# Side-chain changes in an antibody Fv designed against a cupin

Target, a cupin from Pseudomonadota: MSKSLASKSFTNPDVLKEPDKTHSASVDLGVATATKLVLQPGWKWSECVKPLVGGHSCQAAHVGVVIQGSMTVAHDDGSEITVHAGDAYTFAPGHDGWVNGDIEFIGYEVTVSAKNFGAWSTANT

Starting Fv: VH: QVQLVQSGAEVKKPGASVKVSCKASGYTFTKYEINWMRQAPGQGLEWMGWINPKNDSTKYADKFQGRVTFTLDTSISTAYMELSRLRSDDTAVYYCARTGDSGVELAYWGQGTLVTVSS VL: DVVMTQSPLSLPVTLGQPASISCRSSQSLQDIFGATTLHWYLQKPGQSPQLLIYKLSNRASGVPDRFSGSGSGTDFTLKISRVEAEDVGVYYCMQDLNLSATFGQGTKLEIK

Binder residues carry the prefix H: (heavy chain) or L: (light chain), and target residues have none. Numbering is sequential along each chain and follows no antibody scheme. All structures and effects on binding were computed by a predictive model, and none was measured.

In the starting complex, CDR-H2 met N12, P13, D14 and D28, while L:L99 of CDR-L3 rested against the strand residues V15, D28 and T33. CDR-L1 covered a broader surface that included strands (K17, S24, T35), helical residues (W45, V49, V53) and loops (P19, Q59, A60). Each variant was made from, and compared with, the working design, meaning the highest-ranked sequence up to that point.

## L:F33V and L:G34Y

Together, L:F33V and L:G34Y were predicted to be strongly deleterious. In CDR-L1, L:F33 had packed against K17, P19, T22, S24 and V49, with its backbone hydrogen-bonded to W45, while L:G34 had grazed C58, Q59 and A60. The variant could not be placed reliably. Loss of the ring, crowding at the glycine site, or both may have been responsible.

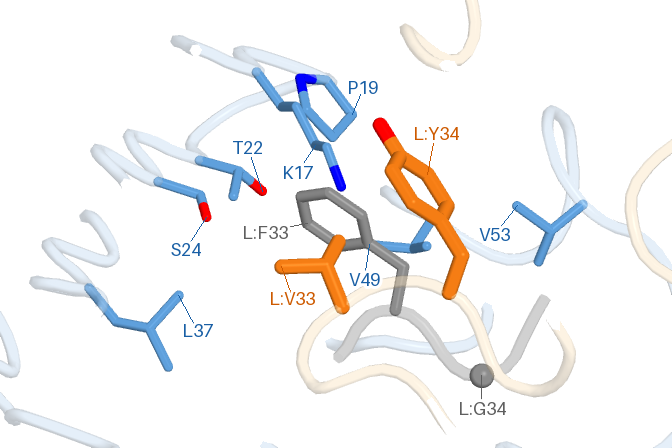
L:F33V and L:G34Y near K17, P19, V49 and V53, with old side chains in gray, new ones in orange and target residues in blue. The close-ups each come from a single predicted structure, whose polar contacts are dashed; the text follows the consensus of the predictions, so the two can differ.

## L:F33L and L:G34M

The variant combining L:F33L with L:G34M ranked far lower. It too lacked a dependable pose, so its contacts could not be read. Leucine retains more hydrophobic bulk than valine, but this pair likewise removed the flat ring and added a large side chain where there was probably little room.

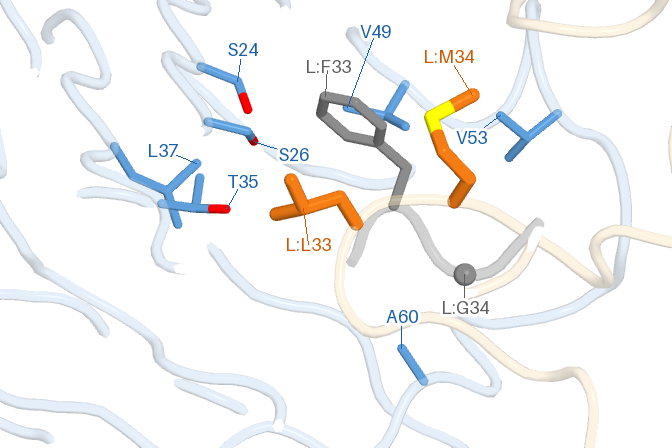
L:F33L and L:G34M, laid onto the earlier design's pose, near S24, L37, V49 and V53.

## H:S57R and L:N98S

Pairing H:S57R with L:N98S lowered the rank. H:S57 in CDR-H2 had hydrogen-bonded to D14, whereas L:N98 in CDR-L3 had only brushed T33 and T111. Arginine may have been too long to replace the serine bond despite its complementary charge, but the pose was uncertain and neither change was isolated.

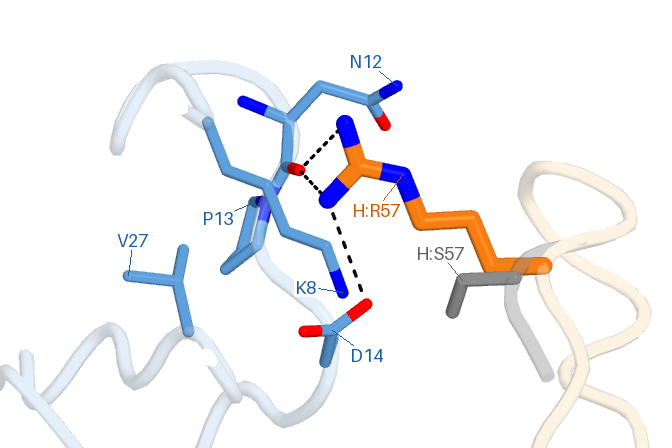
H:S57R near K8, N12, P13 and D14.

## H:E33H

H:E33H was predicted to be beneficial and entered the working design. The CDR-H1 glutamate had made only marginal contact with D14, V15 and K17. Histidine formed a hydrogen bond to the D14 backbone, and a salt bridge appeared between L:D31 and K17. Removing a negative charge beside D14 plausibly helped as well.

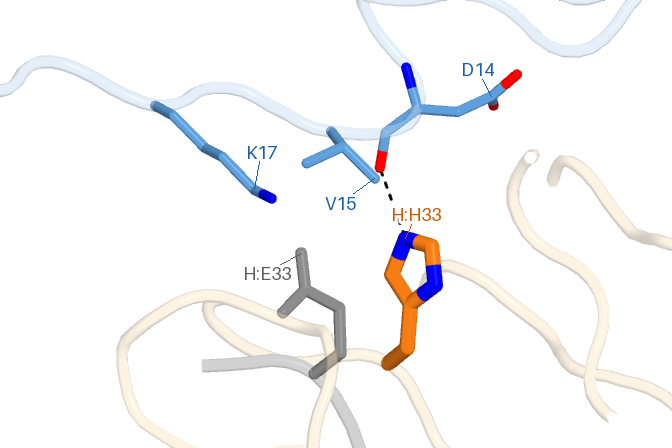
H:E33H beside D14, V15 and K17.

## H:S57Y

With H:S57Y, the design ranked lower. Tyrosine lay against K8 but gave up the hydrogen bond to D14, and L:I32 lost its packing against E109. As with the arginine variant, the result suggested that a short hydroxyl side chain suited this position better than a long one.

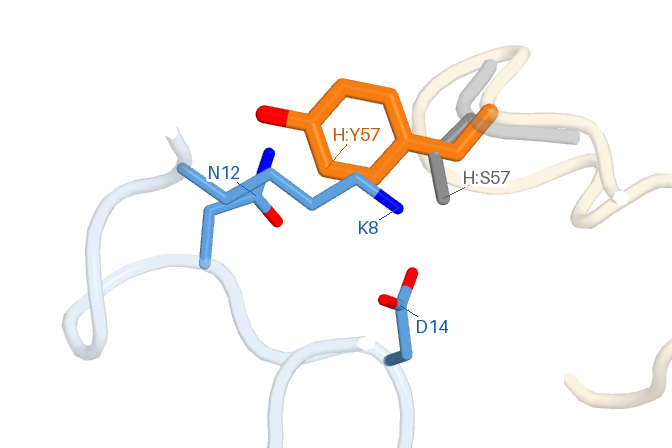
H:S57Y with K8, N12 and D14.

## L:L99V

Shortening the CDR-L3 leucine through L:L99V was predicted to be highly deleterious. Leucine had reached V15, D28 and T33, whereas the variant yielded no trustworthy pose. Valine, which branches closer to the backbone, probably could not span the gap to these strands.

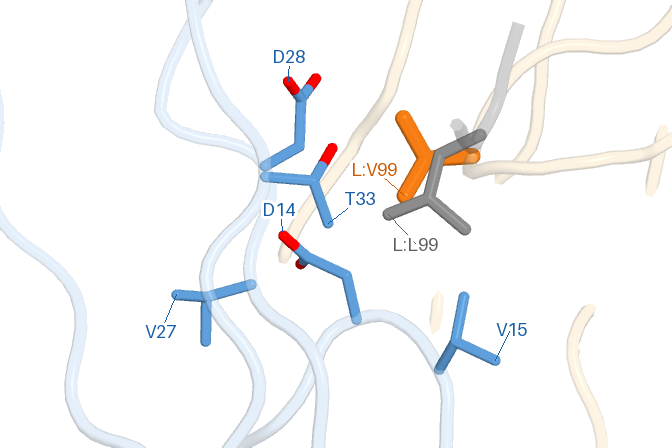
L:L99V facing V15, D28 and T33.

## L:L99F

L:L99F ranked lower than the working design. Phenylalanine kept the leucine's partners and added D14, S26 and V27, but L:Q30 no longer packed against A60. The larger ring may have shifted the light chain, and both replacements pointed to a site sized for leucine.

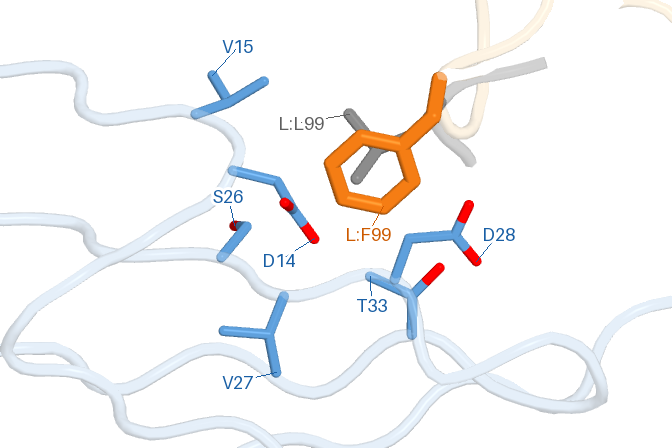
L:L99F among D14, V15, S26, V27, D28 and T33.

## H:D56G

H:D56G was predicted to be neutral and was not carried forward. Neither residue at this CDR-H2 position touched the target consistently. The salt bridge from L:D31 to K17 disappeared without evident cost, suggesting that it contributed little.

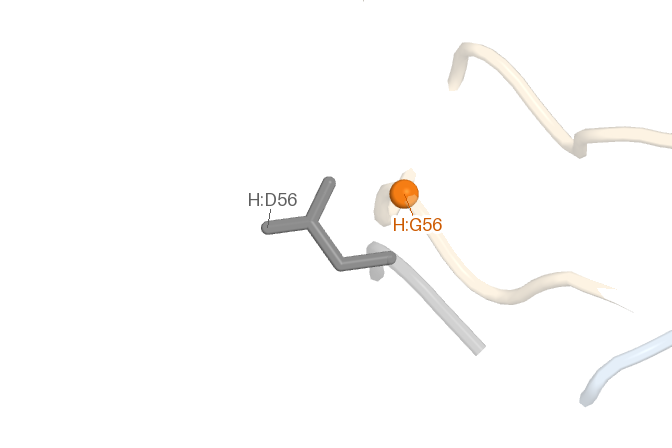
H:D56G, with no target residue close enough to be drawn.

## H:S102F

The CDR-H3 change H:S102F ranked higher and was retained. Serine had scarcely reached K17, whereas phenylalanine packed against K17, P19 and L52. Covering this largely nonpolar patch apparently outweighed the loss of the L:D31 salt bridge to K17 and of the L:F33 contact with T22.

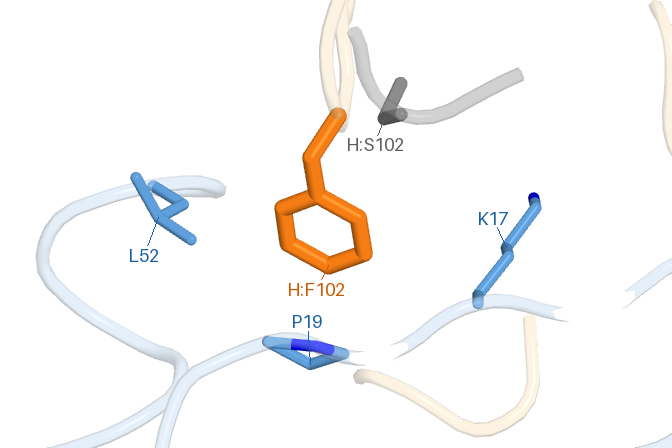
H:S102F near K17, P19 and L52, with the old binder laid onto the new pose.

## L:Q30I

A benefit was predicted for L:Q30I, which joined the working design. Both glutamine and isoleucine at this CDR-L1 position lay against Q59 and A60, and the variant lost the hydrogen bond from the L:I32 backbone to H62. The contacts therefore did not explain the gain, although a less flexible, nonpolar side chain may have fitted the target loop better.

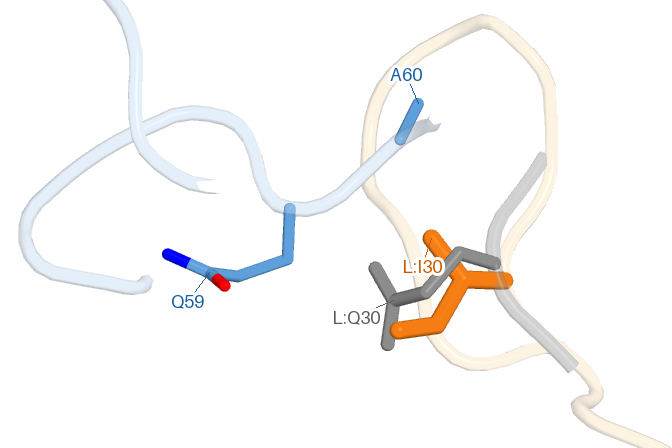
L:Q30I beside Q59 and A60.

## L:I32S

L:I32S was predicted to be deleterious. In the working design, this CDR-L1 isoleucine packed against T35, while serine only skimmed C58, A60 and H62. The small polar group presumably left the strand surface poorly covered.

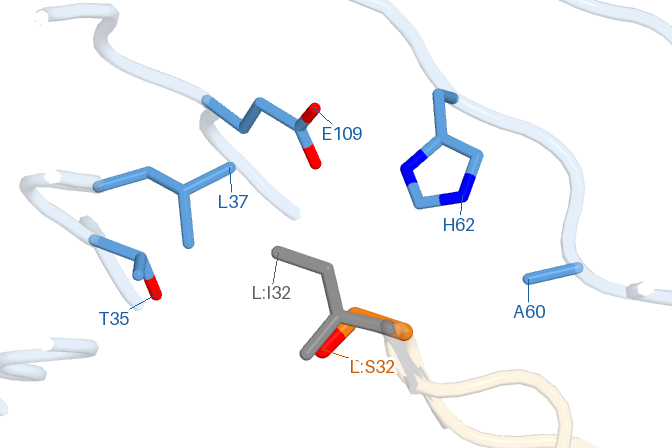
L:I32S with T35, L37, A60, H62 and E109.

## H:N52R and H:V104N

Introduced together, H:N52R and H:V104N raised the rank, and both were kept. In CDR-H2, arginine hydrogen-bonded to the backbone of P13, replacing the asparagine's bond to that of D14. In CDR-H3, H:V104 had made no persistent contact, but H:N104 hydrogen-bonded to K17. H:F102 also exchanged its packing against K17 for a hydrogen bond from its own backbone. Better polar pairing around K17 was a plausible cause, though the gain could not be assigned to either change.

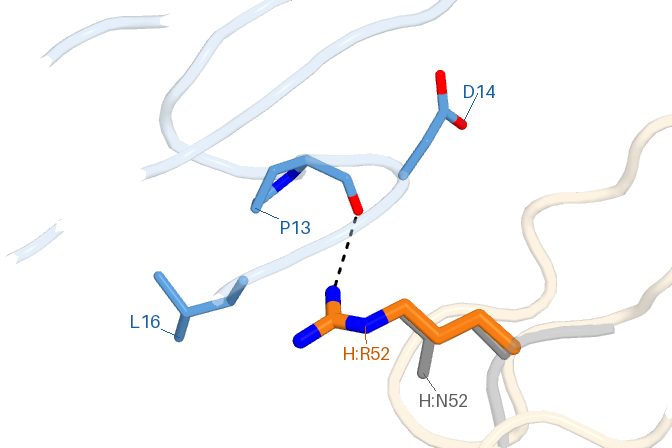
H:N52R near P13, D14 and L16.

## L:G34D

The L:G34D variant ranked far lower. Glycine had sat in light contact with V53, C58, Q59 and A60. Aspartate pressed against W45, C58 and Q59 and hydrogen-bonded to the Q59 backbone. These added contacts probably did not repay the cost of confining a charge in a tight space or of losing glycine's backbone freedom. Limited room would also fit the tyrosine and methionine variants.

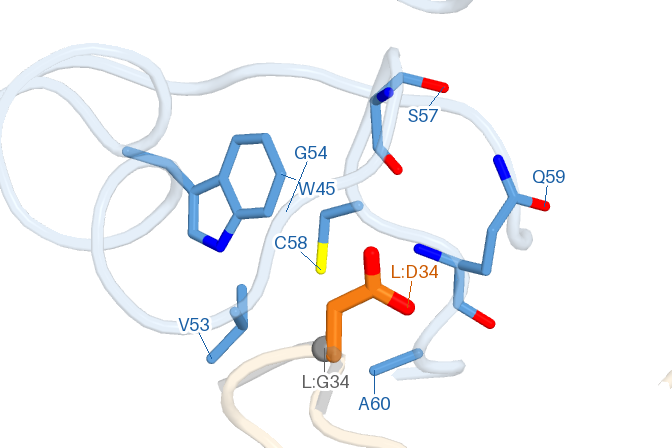
L:G34D among W45, V53, C58, Q59 and A60.

## H:F102M

For H:F102M, the predicted effect was deleterious. Methionine preserved the backbone hydrogen bond to K17 and the contact with P19, but no longer packed against L52. A broad, rigid ring seemed to bridge P19 and L52 better than either methionine or the original serine.

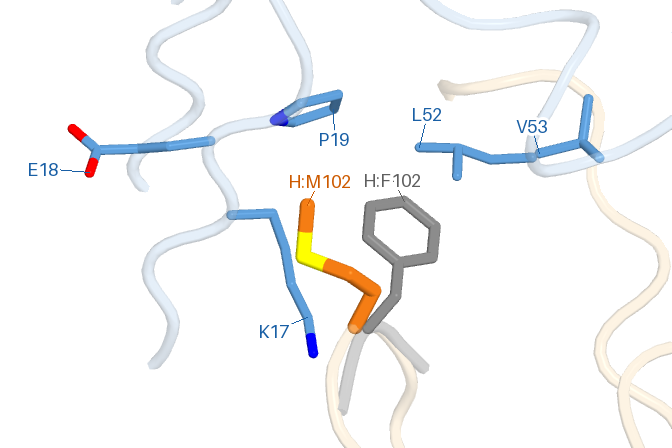
H:F102M near K17, P19 and L52.

## H:H33V and L:A35V

Combining H:H33V and L:A35V gave a much lower rank. H:H33 had hydrogen-bonded to the D14 backbone and by this stage also lay against V15, while L:A35 had rested on V53. No reliable complex emerged for the variant. A valine side chain cannot supply the histidine's bond and might also crowd V53 in place of alanine, so either change could have been responsible.

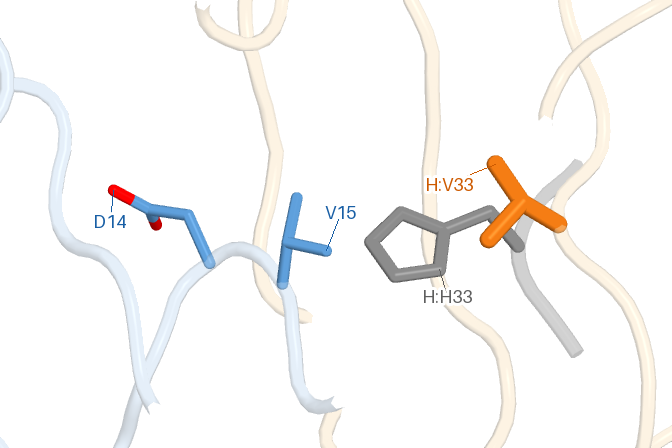
H:H33V beside D14 and V15.

## The resulting design and the target's preferences

The best design carried H:E33H, H:N52R, H:S102F, H:V104N and L:Q30I. It ranked far higher than the starting Fv, and its interface was predicted with confidence.

Final Fv: VH: QVQLVQSGAEVKKPGASVKVSCKASGYTFTKYHINWMRQAPGQGLEWMGWIRPKNDSTKYADKFQGRVTFTLDTSISTAYMELSRLRSDDTAVYYCARTGDFGNELAYWGQGTLVTVSS VL: DVVMTQSPLSLPVTLGQPASISCRSSQSLIDIFGATTLHWYLQKPGQSPQLLIYKLSNRASGVPDRFSGSGSGTDFTLKISRVEAEDVGVYYCMQDLNLSATFGQGTKLEIK

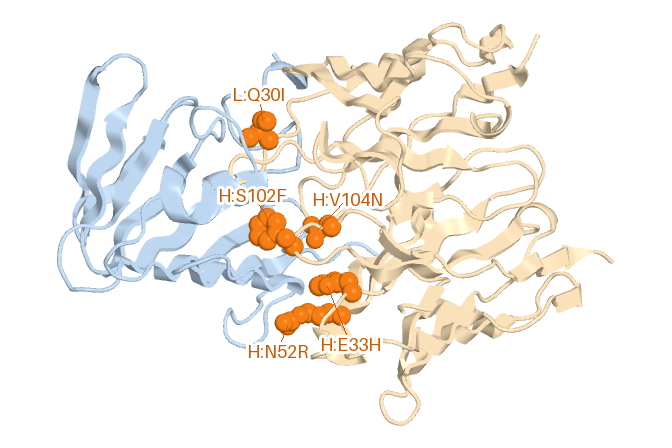
The whole final complex, with the target in pale blue, the binder in pale orange and side chains that differ from the start as orange spheres.

Along N12 to K17, the predictions favored hydrogen-bonding partners: H:H33 and the short H:S57 at D14, and, as a pair, H:R52 at P13 and H:N104 at K17. H:W50 against D14, H:N55 at N12 and P13, and the H:K59 salt bridge to D28 also belonged to the modelled interface but were never varied.

Elsewhere they favored nonpolar side chains of matched size: an aromatic H:F102 across P19 and L52, L:I30 on Q59 and A60, L:I32 on T35, and L:L99 over V15, D28 and T33. CDR-L1 ranked best with L:F33, L:G34 and L:A35 intact, although only the glycine was changed alone.

The predictions disfavored an acidic residue in place of H:H33, bulk in place of H:S57, bulk or charge in place of L:G34, and trimming of L:I32, L:L99 or H:F102. Added contact was not enough by itself, since L:L99F and L:G34D both engaged the target more extensively yet ranked lower.